Nanobody mutations against UPF0102 protein Daro_0503

A glutamine on a helix of the bacterial protein Daro_0503 lay at the centre of the modelled site, met by all three CDR loops of a 121-residue nanobody. The structures and binding effects described here were computed, and none was an experimental result.

Target sequence: MQVKANDTTTARGREAEDRAARHLERGGLRVVERNFRIRGGEIDLICRDGKGLVFVEVRQRSRSDFGGAGASITAGKRRRIVLAAQHYLLGKPDCDCRFDCVLIDGEQLEWIKHAFSADD

Starting nanobody: QVQLQESGGGLVQPGGSLRLSCAASGRTSGIVNMSWFRQAPGKEREFVAVAFKILNGTFYADSVQGRFTVSRDDAKNTVYLQMNSLKPEDTAVYYCAILVSESPNRYRNYWGQGTQVTVSA

Numbering ran sequentially along each chain and followed no antibody scheme. The central glutamine, target Q86, shared its helix with L83, H87 and L89, and a loop through L90 and D94 led into a strand at C95 to C97. The nanobody's CDR2 covered the helix and target I38 and R39, CDR3 ran along the strand, and framework residues rested against L90 and G91. Each mutant was compared with the parent, meaning the best design at that point.

Mutant 1. The nanobody received F to L at position 52, L to E at position 55, F to Y at position 59 and Y to A at position 107, and predicted binding was greatly reduced. In the parent, CDR2 residues F52 and L55 had covered the target helix, and F59 had met I38, R39 and H87. Y107 of CDR3 had lain against target Q86, L89 and C97. The mutant could not be placed reliably. Lost nonpolar surface was a plausible cause, but no single mutation could be blamed.

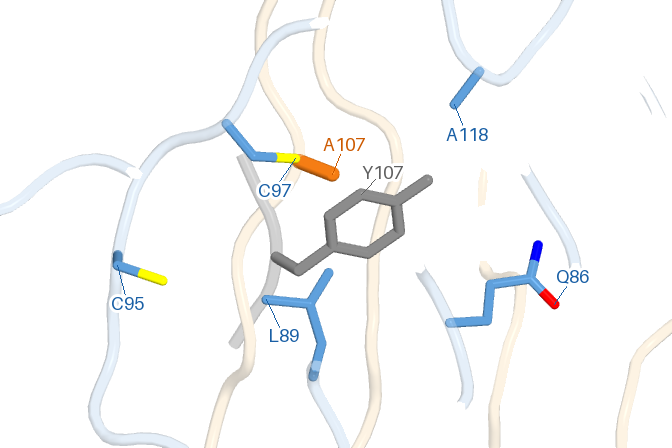
Y to A at position 107, with the old side chain in gray, the new one in orange, and target Q86, L89, C95, C97 and A118 in blue. The close-ups each come from a single predicted structure, whose polar contacts are dashed; the description keeps to bonds found in a majority of the models.

Mutant 2. N to R at position 105, in CDR3, left predicted binding essentially unchanged. The backbone hydrogen bond to target C97 survived, and the longer side chain reached H114 to pack and hydrogen-bond there. Framework F37 lost touch with target G91. The parent was retained.

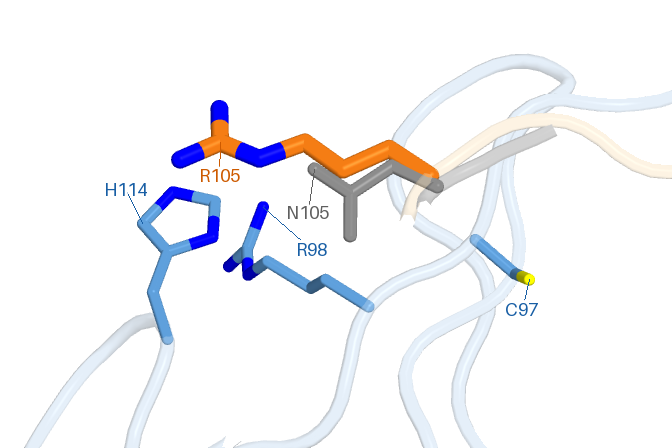
N to R at position 105, shown with target C97, R98 and H114.

Mutant 3. With R to S at position 108, the design ranked higher. This CDR3 arginine had formed a salt bridge with target D94; serine stayed against D94 and hydrogen-bonded to it instead. Neighbouring N109 gained a hydrogen bond to the target backbone at G91, while F37 lost its contact there. A short polar side chain may have let the loop settle more closely than a long, flexible one. This mutant became the parent.

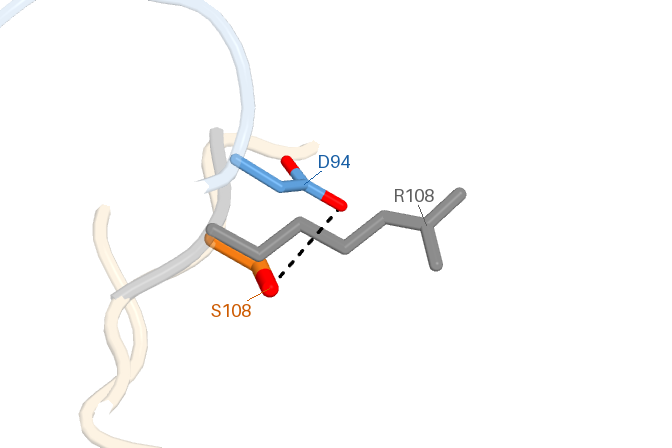
R to S at position 108, beside target D94.

Mutant 4. L to P at position 99 was predicted to be severely damaging. The leucine, at the base of CDR3, had rested against target Q86 and L89, and no dependable complex was modelled without it. Proline has less reach, lacks a backbone NH and restricts the chain, so it could have disturbed both the packing and the loop's shape. It was discarded.

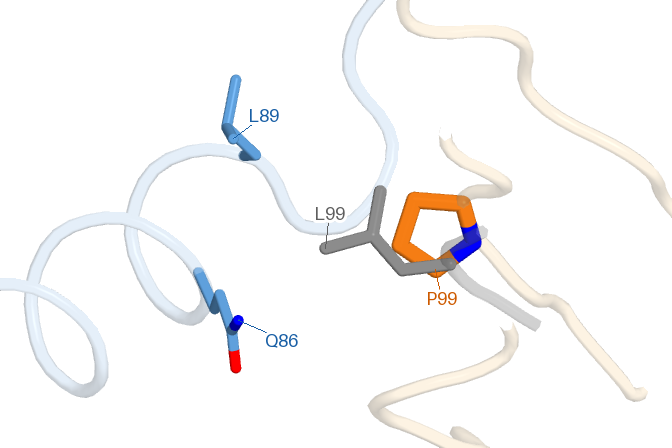
L to P at position 99, laid onto the parent's pose, with target Q86 and L89.

Mutant 5. L to F at position 55, in CDR2, was predicted to be tolerated, without gain. Leucine had only grazed target G40, R79 and L83, whereas the larger ring settled against R79 and L83. The fuller contact did not move the ranking, and the parent kept leucine.

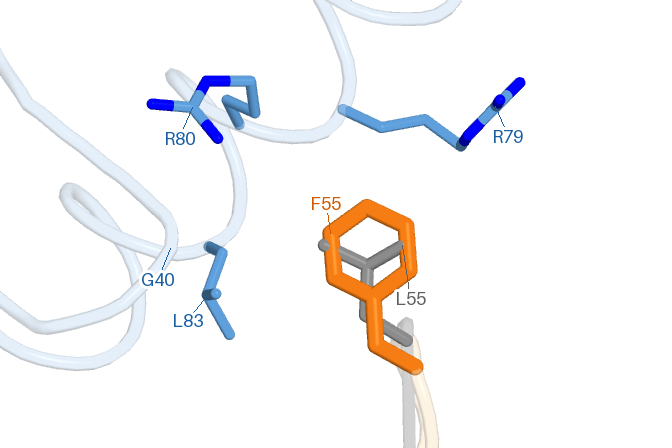
L to F at position 55, among target G40, R79, R80 and L83.

Mutant 6. For F to H at position 52, the predicted effect was positive. The CDR2 phenylalanine had covered target L83, Q86 and H87. Histidine kept the packing with L83 and H87 and added a hydrogen bond to H87. Nanobody N33 and Y107 gained hydrogen bonds to the backbone of Q86 and to Q86 respectively, although N109 lost its bond to G91. A ring able to hydrogen-bond probably suited this partly polar helix face better than a purely hydrophobic one. H52 was carried forward.

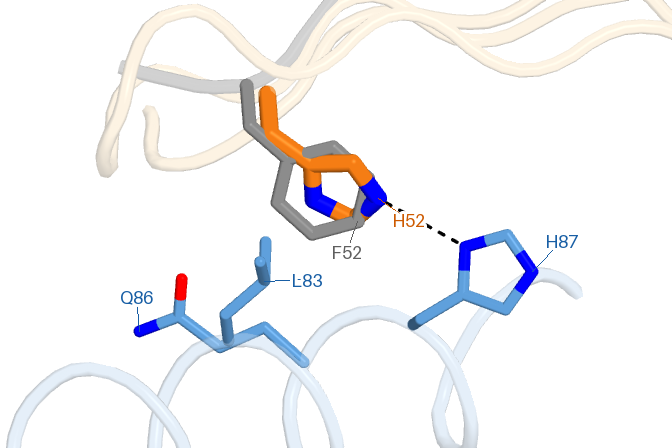
F to H at position 52, facing target L83, Q86 and H87.

Mutant 7. N to R at position 105, now on the parent carrying H52 and S108, ranked about level with it. Only the backbone hydrogen bond to target C97 was present before and after, with no steady contact to H114 this time. Such a bond depends little on the side chain, which fitted the outcome. The mutation was not kept.

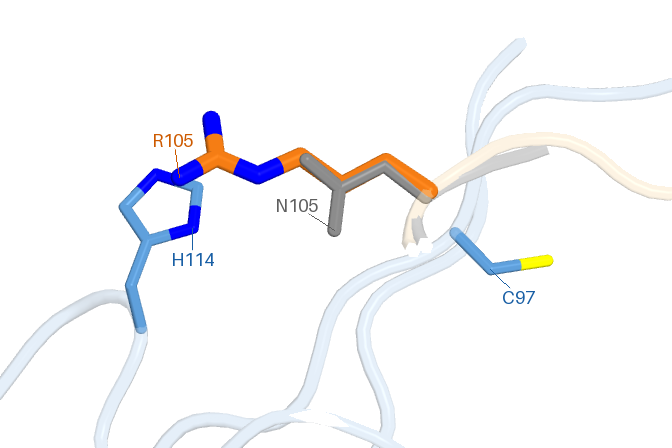
N to R at position 105, near target C97 and H114.

Mutant 8. L to F at position 55 was also repeated on this parent, and predicted binding was unchanged. The ring lay against target R79, R80 and L83, where leucine had merely brushed R79 and L83. This end of the helix seemed to have room for a larger residue without rewarding it, and the parent stood.

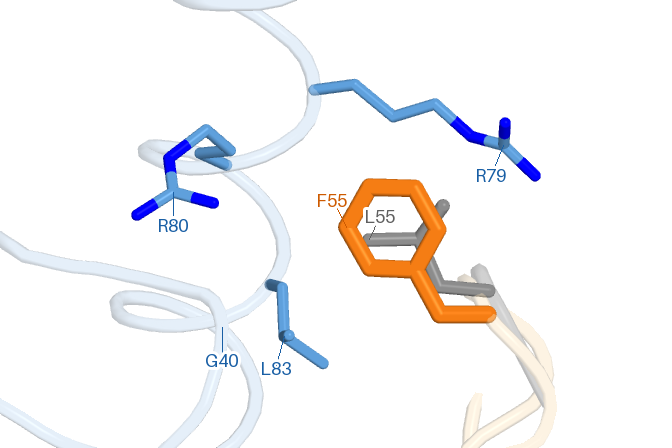
L to F at position 55, with target G40, R79, R80 and L83 drawn.

Mutant 9. S to W at position 35, at the end of CDR1, was far inferior by the score. The small serine had made only glancing contact with target L90, and the tryptophan mutant gave no trustworthy pose. L90 was already surrounded by nanobody side chains, so the bulky indole probably crowded that space or the nanobody's own fold. Serine was retained.

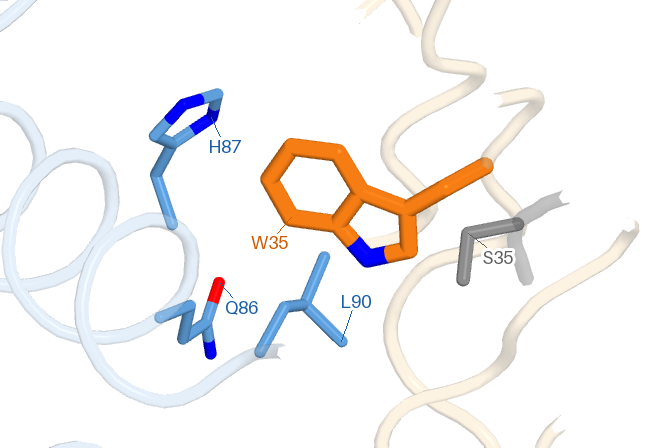
S to W at position 35, near target Q86, H87 and L90.

Mutant 10. N to A at position 33, L to F at position 55, S to L at position 101 and N to R at position 105 were made together, and predicted binding was improved. In CDR1, A33 gave up the hydrogen bond to the backbone of target Q86 and only skimmed L90. F55 covered target R79, R80 and L83. In CDR3, L101 reached A118 where serine had no steady contact, and R105 engaged H114 while keeping its backbone bond to C97.

Elsewhere, nanobody H52 gained contact with Q86, L99 with L90 and N109 with the G91 backbone, while F47 lost L90 and P104 lost D119. F55 and R105 had each been neutral on this parent, which suggested a role for A33, L101 or the combination, but nothing separated these possibilities. All four passed into the new parent.

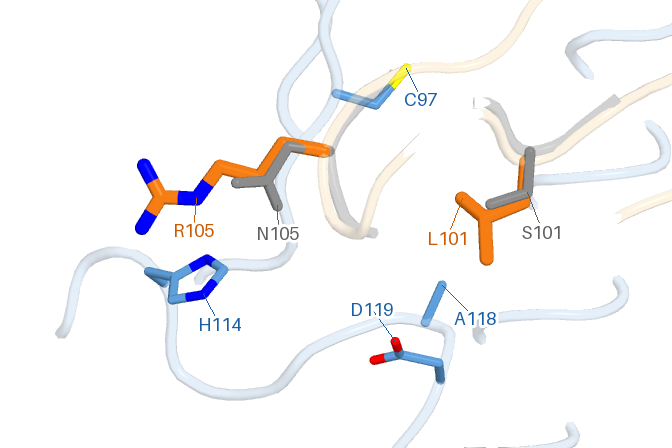
N to R at position 105 and S to L at position 101, with target C97, H114, A118 and D119.

Mutant 11. P to S at position 104 had no appreciable predicted effect. This CDR3 proline had lightly touched target A118 and D119, and serine was similarly loose against S117, A118 and D119. The position appeared peripheral, with little need for proline's rigidity. The parent was unchanged.

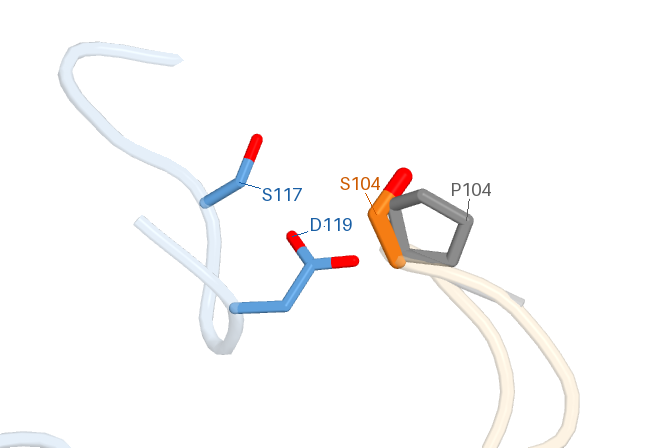
P to S at position 104, next to target S117 and D119.

Mutant 12. R to L at position 105 ranked neither higher nor lower. Leucine lost the hydrogen bond to target H114, but lay against H114 and R98 and preserved the backbone bond to C97. The positive charge therefore seemed dispensable, although the parent kept arginine.

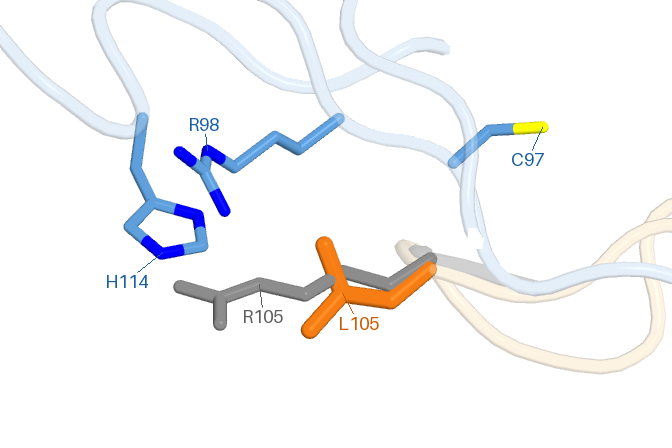
R to L at position 105, alongside target C97, R98 and H114.

Mutant 13. F to A at position 59, in CDR2, was predicted to be tolerated. The ring had lain against target I38, R39 and H87, while alanine scarcely reached H87. Nanobody T58 also lost its backbone hydrogen bond to R39 and H52 its contact with Q86, although F47 regained L90. The contacts did not explain why these losses cost so little. Alanine was not adopted.

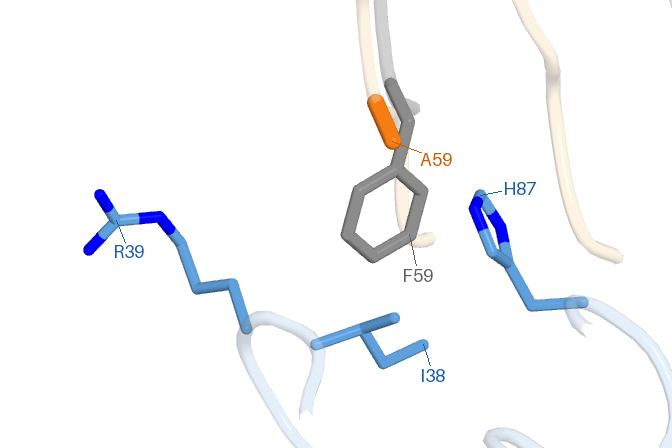
F to A at position 59, opposite target I38, R39 and H87.

Mutant 14. After F to Y at position 59, predicted binding stayed about the same. Tyrosine preserved the packing with target I38, R39 and H87 and added a hydrogen bond to the backbone of R39. With neither removal of the ring nor an added hydroxyl mattering much, this position appeared permissive. F59 remained.

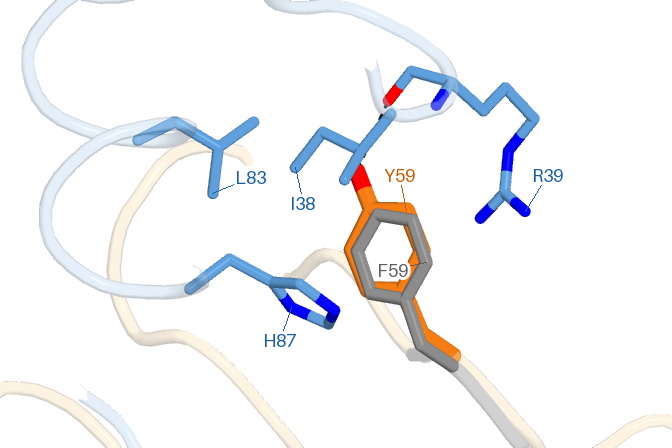
F to Y at position 59, with target I38, R39, L83 and H87.

Mutant 15. R to F at position 105 was comparable to the parent by the score. Phenylalanine lay against target H114 without arginine's hydrogen bond, and the backbone bond to C97 persisted. That bond was common to asparagine, arginine, leucine and phenylalanine, suggesting that the main chain did the useful work here. The parent was kept.

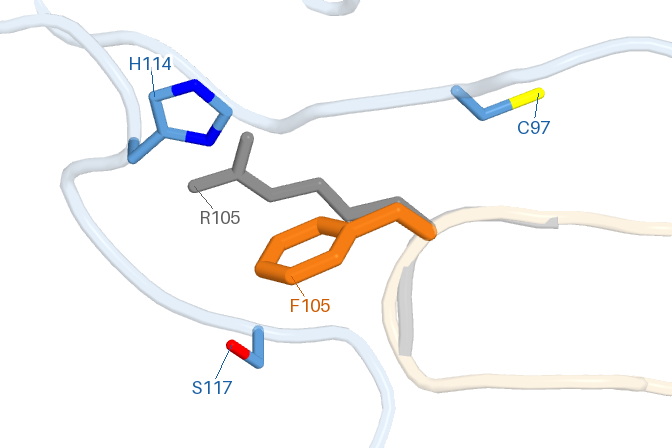
R to F at position 105, close to target C97, H114 and S117.

Mutant 16. V to T at position 32, F to L at position 55, G to A at position 57 and T to L at position 58 together left predicted binding unchanged. In CDR1, T32 met target Q86 as the similarly shaped valine had. In CDR2, L55 kept R79 and L83 but lost R80, A57 made a new contact with L83, and L58 retained the backbone bond to R39. Nanobody I54 gained R79, while L101 lost A118. Small gains and losses may have cancelled, and none of the mutations was adopted.

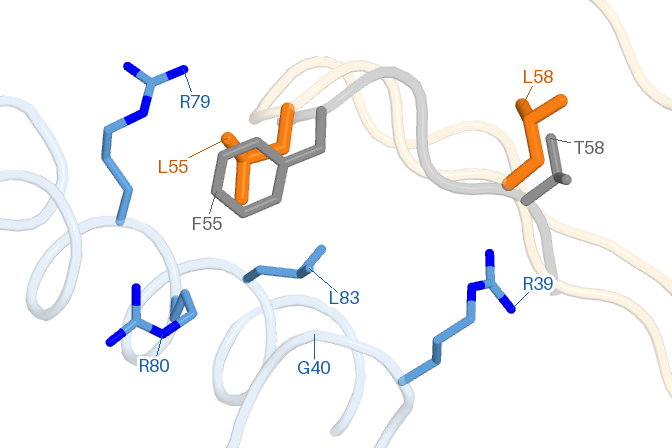
F to L at position 55 and T to L at position 58, with target R39, G40, R79, R80 and L83.

The best design overall was mutant 10, which carried A33, H52, F55, L101, R105 and S108. It ranked far higher than the starting nanobody, and its interface was predicted with confidence.

Final nanobody: QVQLQESGGGLVQPGGSLRLSCAASGRTSGIVAMSWFRQAPGKEREFVAVAHKIFNGTFYADSVQGRFTVSRDDAKNTVYLQMNSLKPEDTAVYYCAILVLESPRRYSNYWGQGTQVTVSA

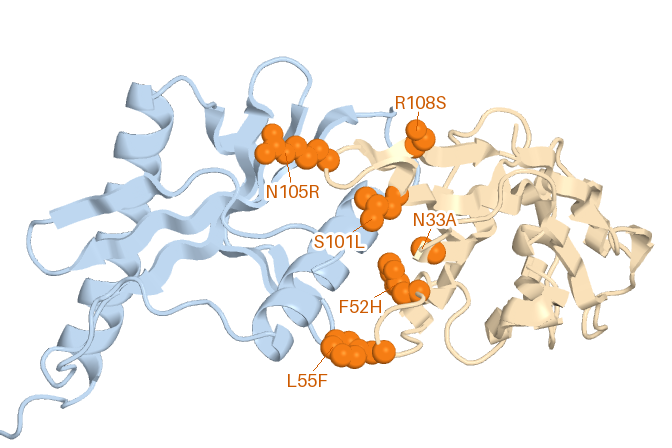
The whole final complex, with the target in pale blue, the nanobody in pale orange and the side chains that differ from the start as orange spheres.

The predictions favored a binder that covered the target from L83 to L90 and paired its CDR3 backbone with C95 and C97. Nanobody L99 and Y107 supplied hydrophobic and aromatic surface against Q86 and L89, although Y107 was never mutated alone, and F37 and V50 enclosed L90. R106 paired with target D96 and N109 hydrogen-bonded to the loop backbone, but neither was varied. The clearest preferences were for a polar ring, histidine, at position 52 facing H87, and a short hydrogen-bonding side chain, serine, at position 108 facing D94.

Positions 55, 59, 104 and 105 accepted the alternatives tried singly, and extra contacts there brought no predicted gain by themselves. A33 and L101 were favored only as part of a combination. The predictions argued against proline at position 99, a bulky residue such as tryptophan at position 35, and trimming several helix-facing hydrophobic residues at once.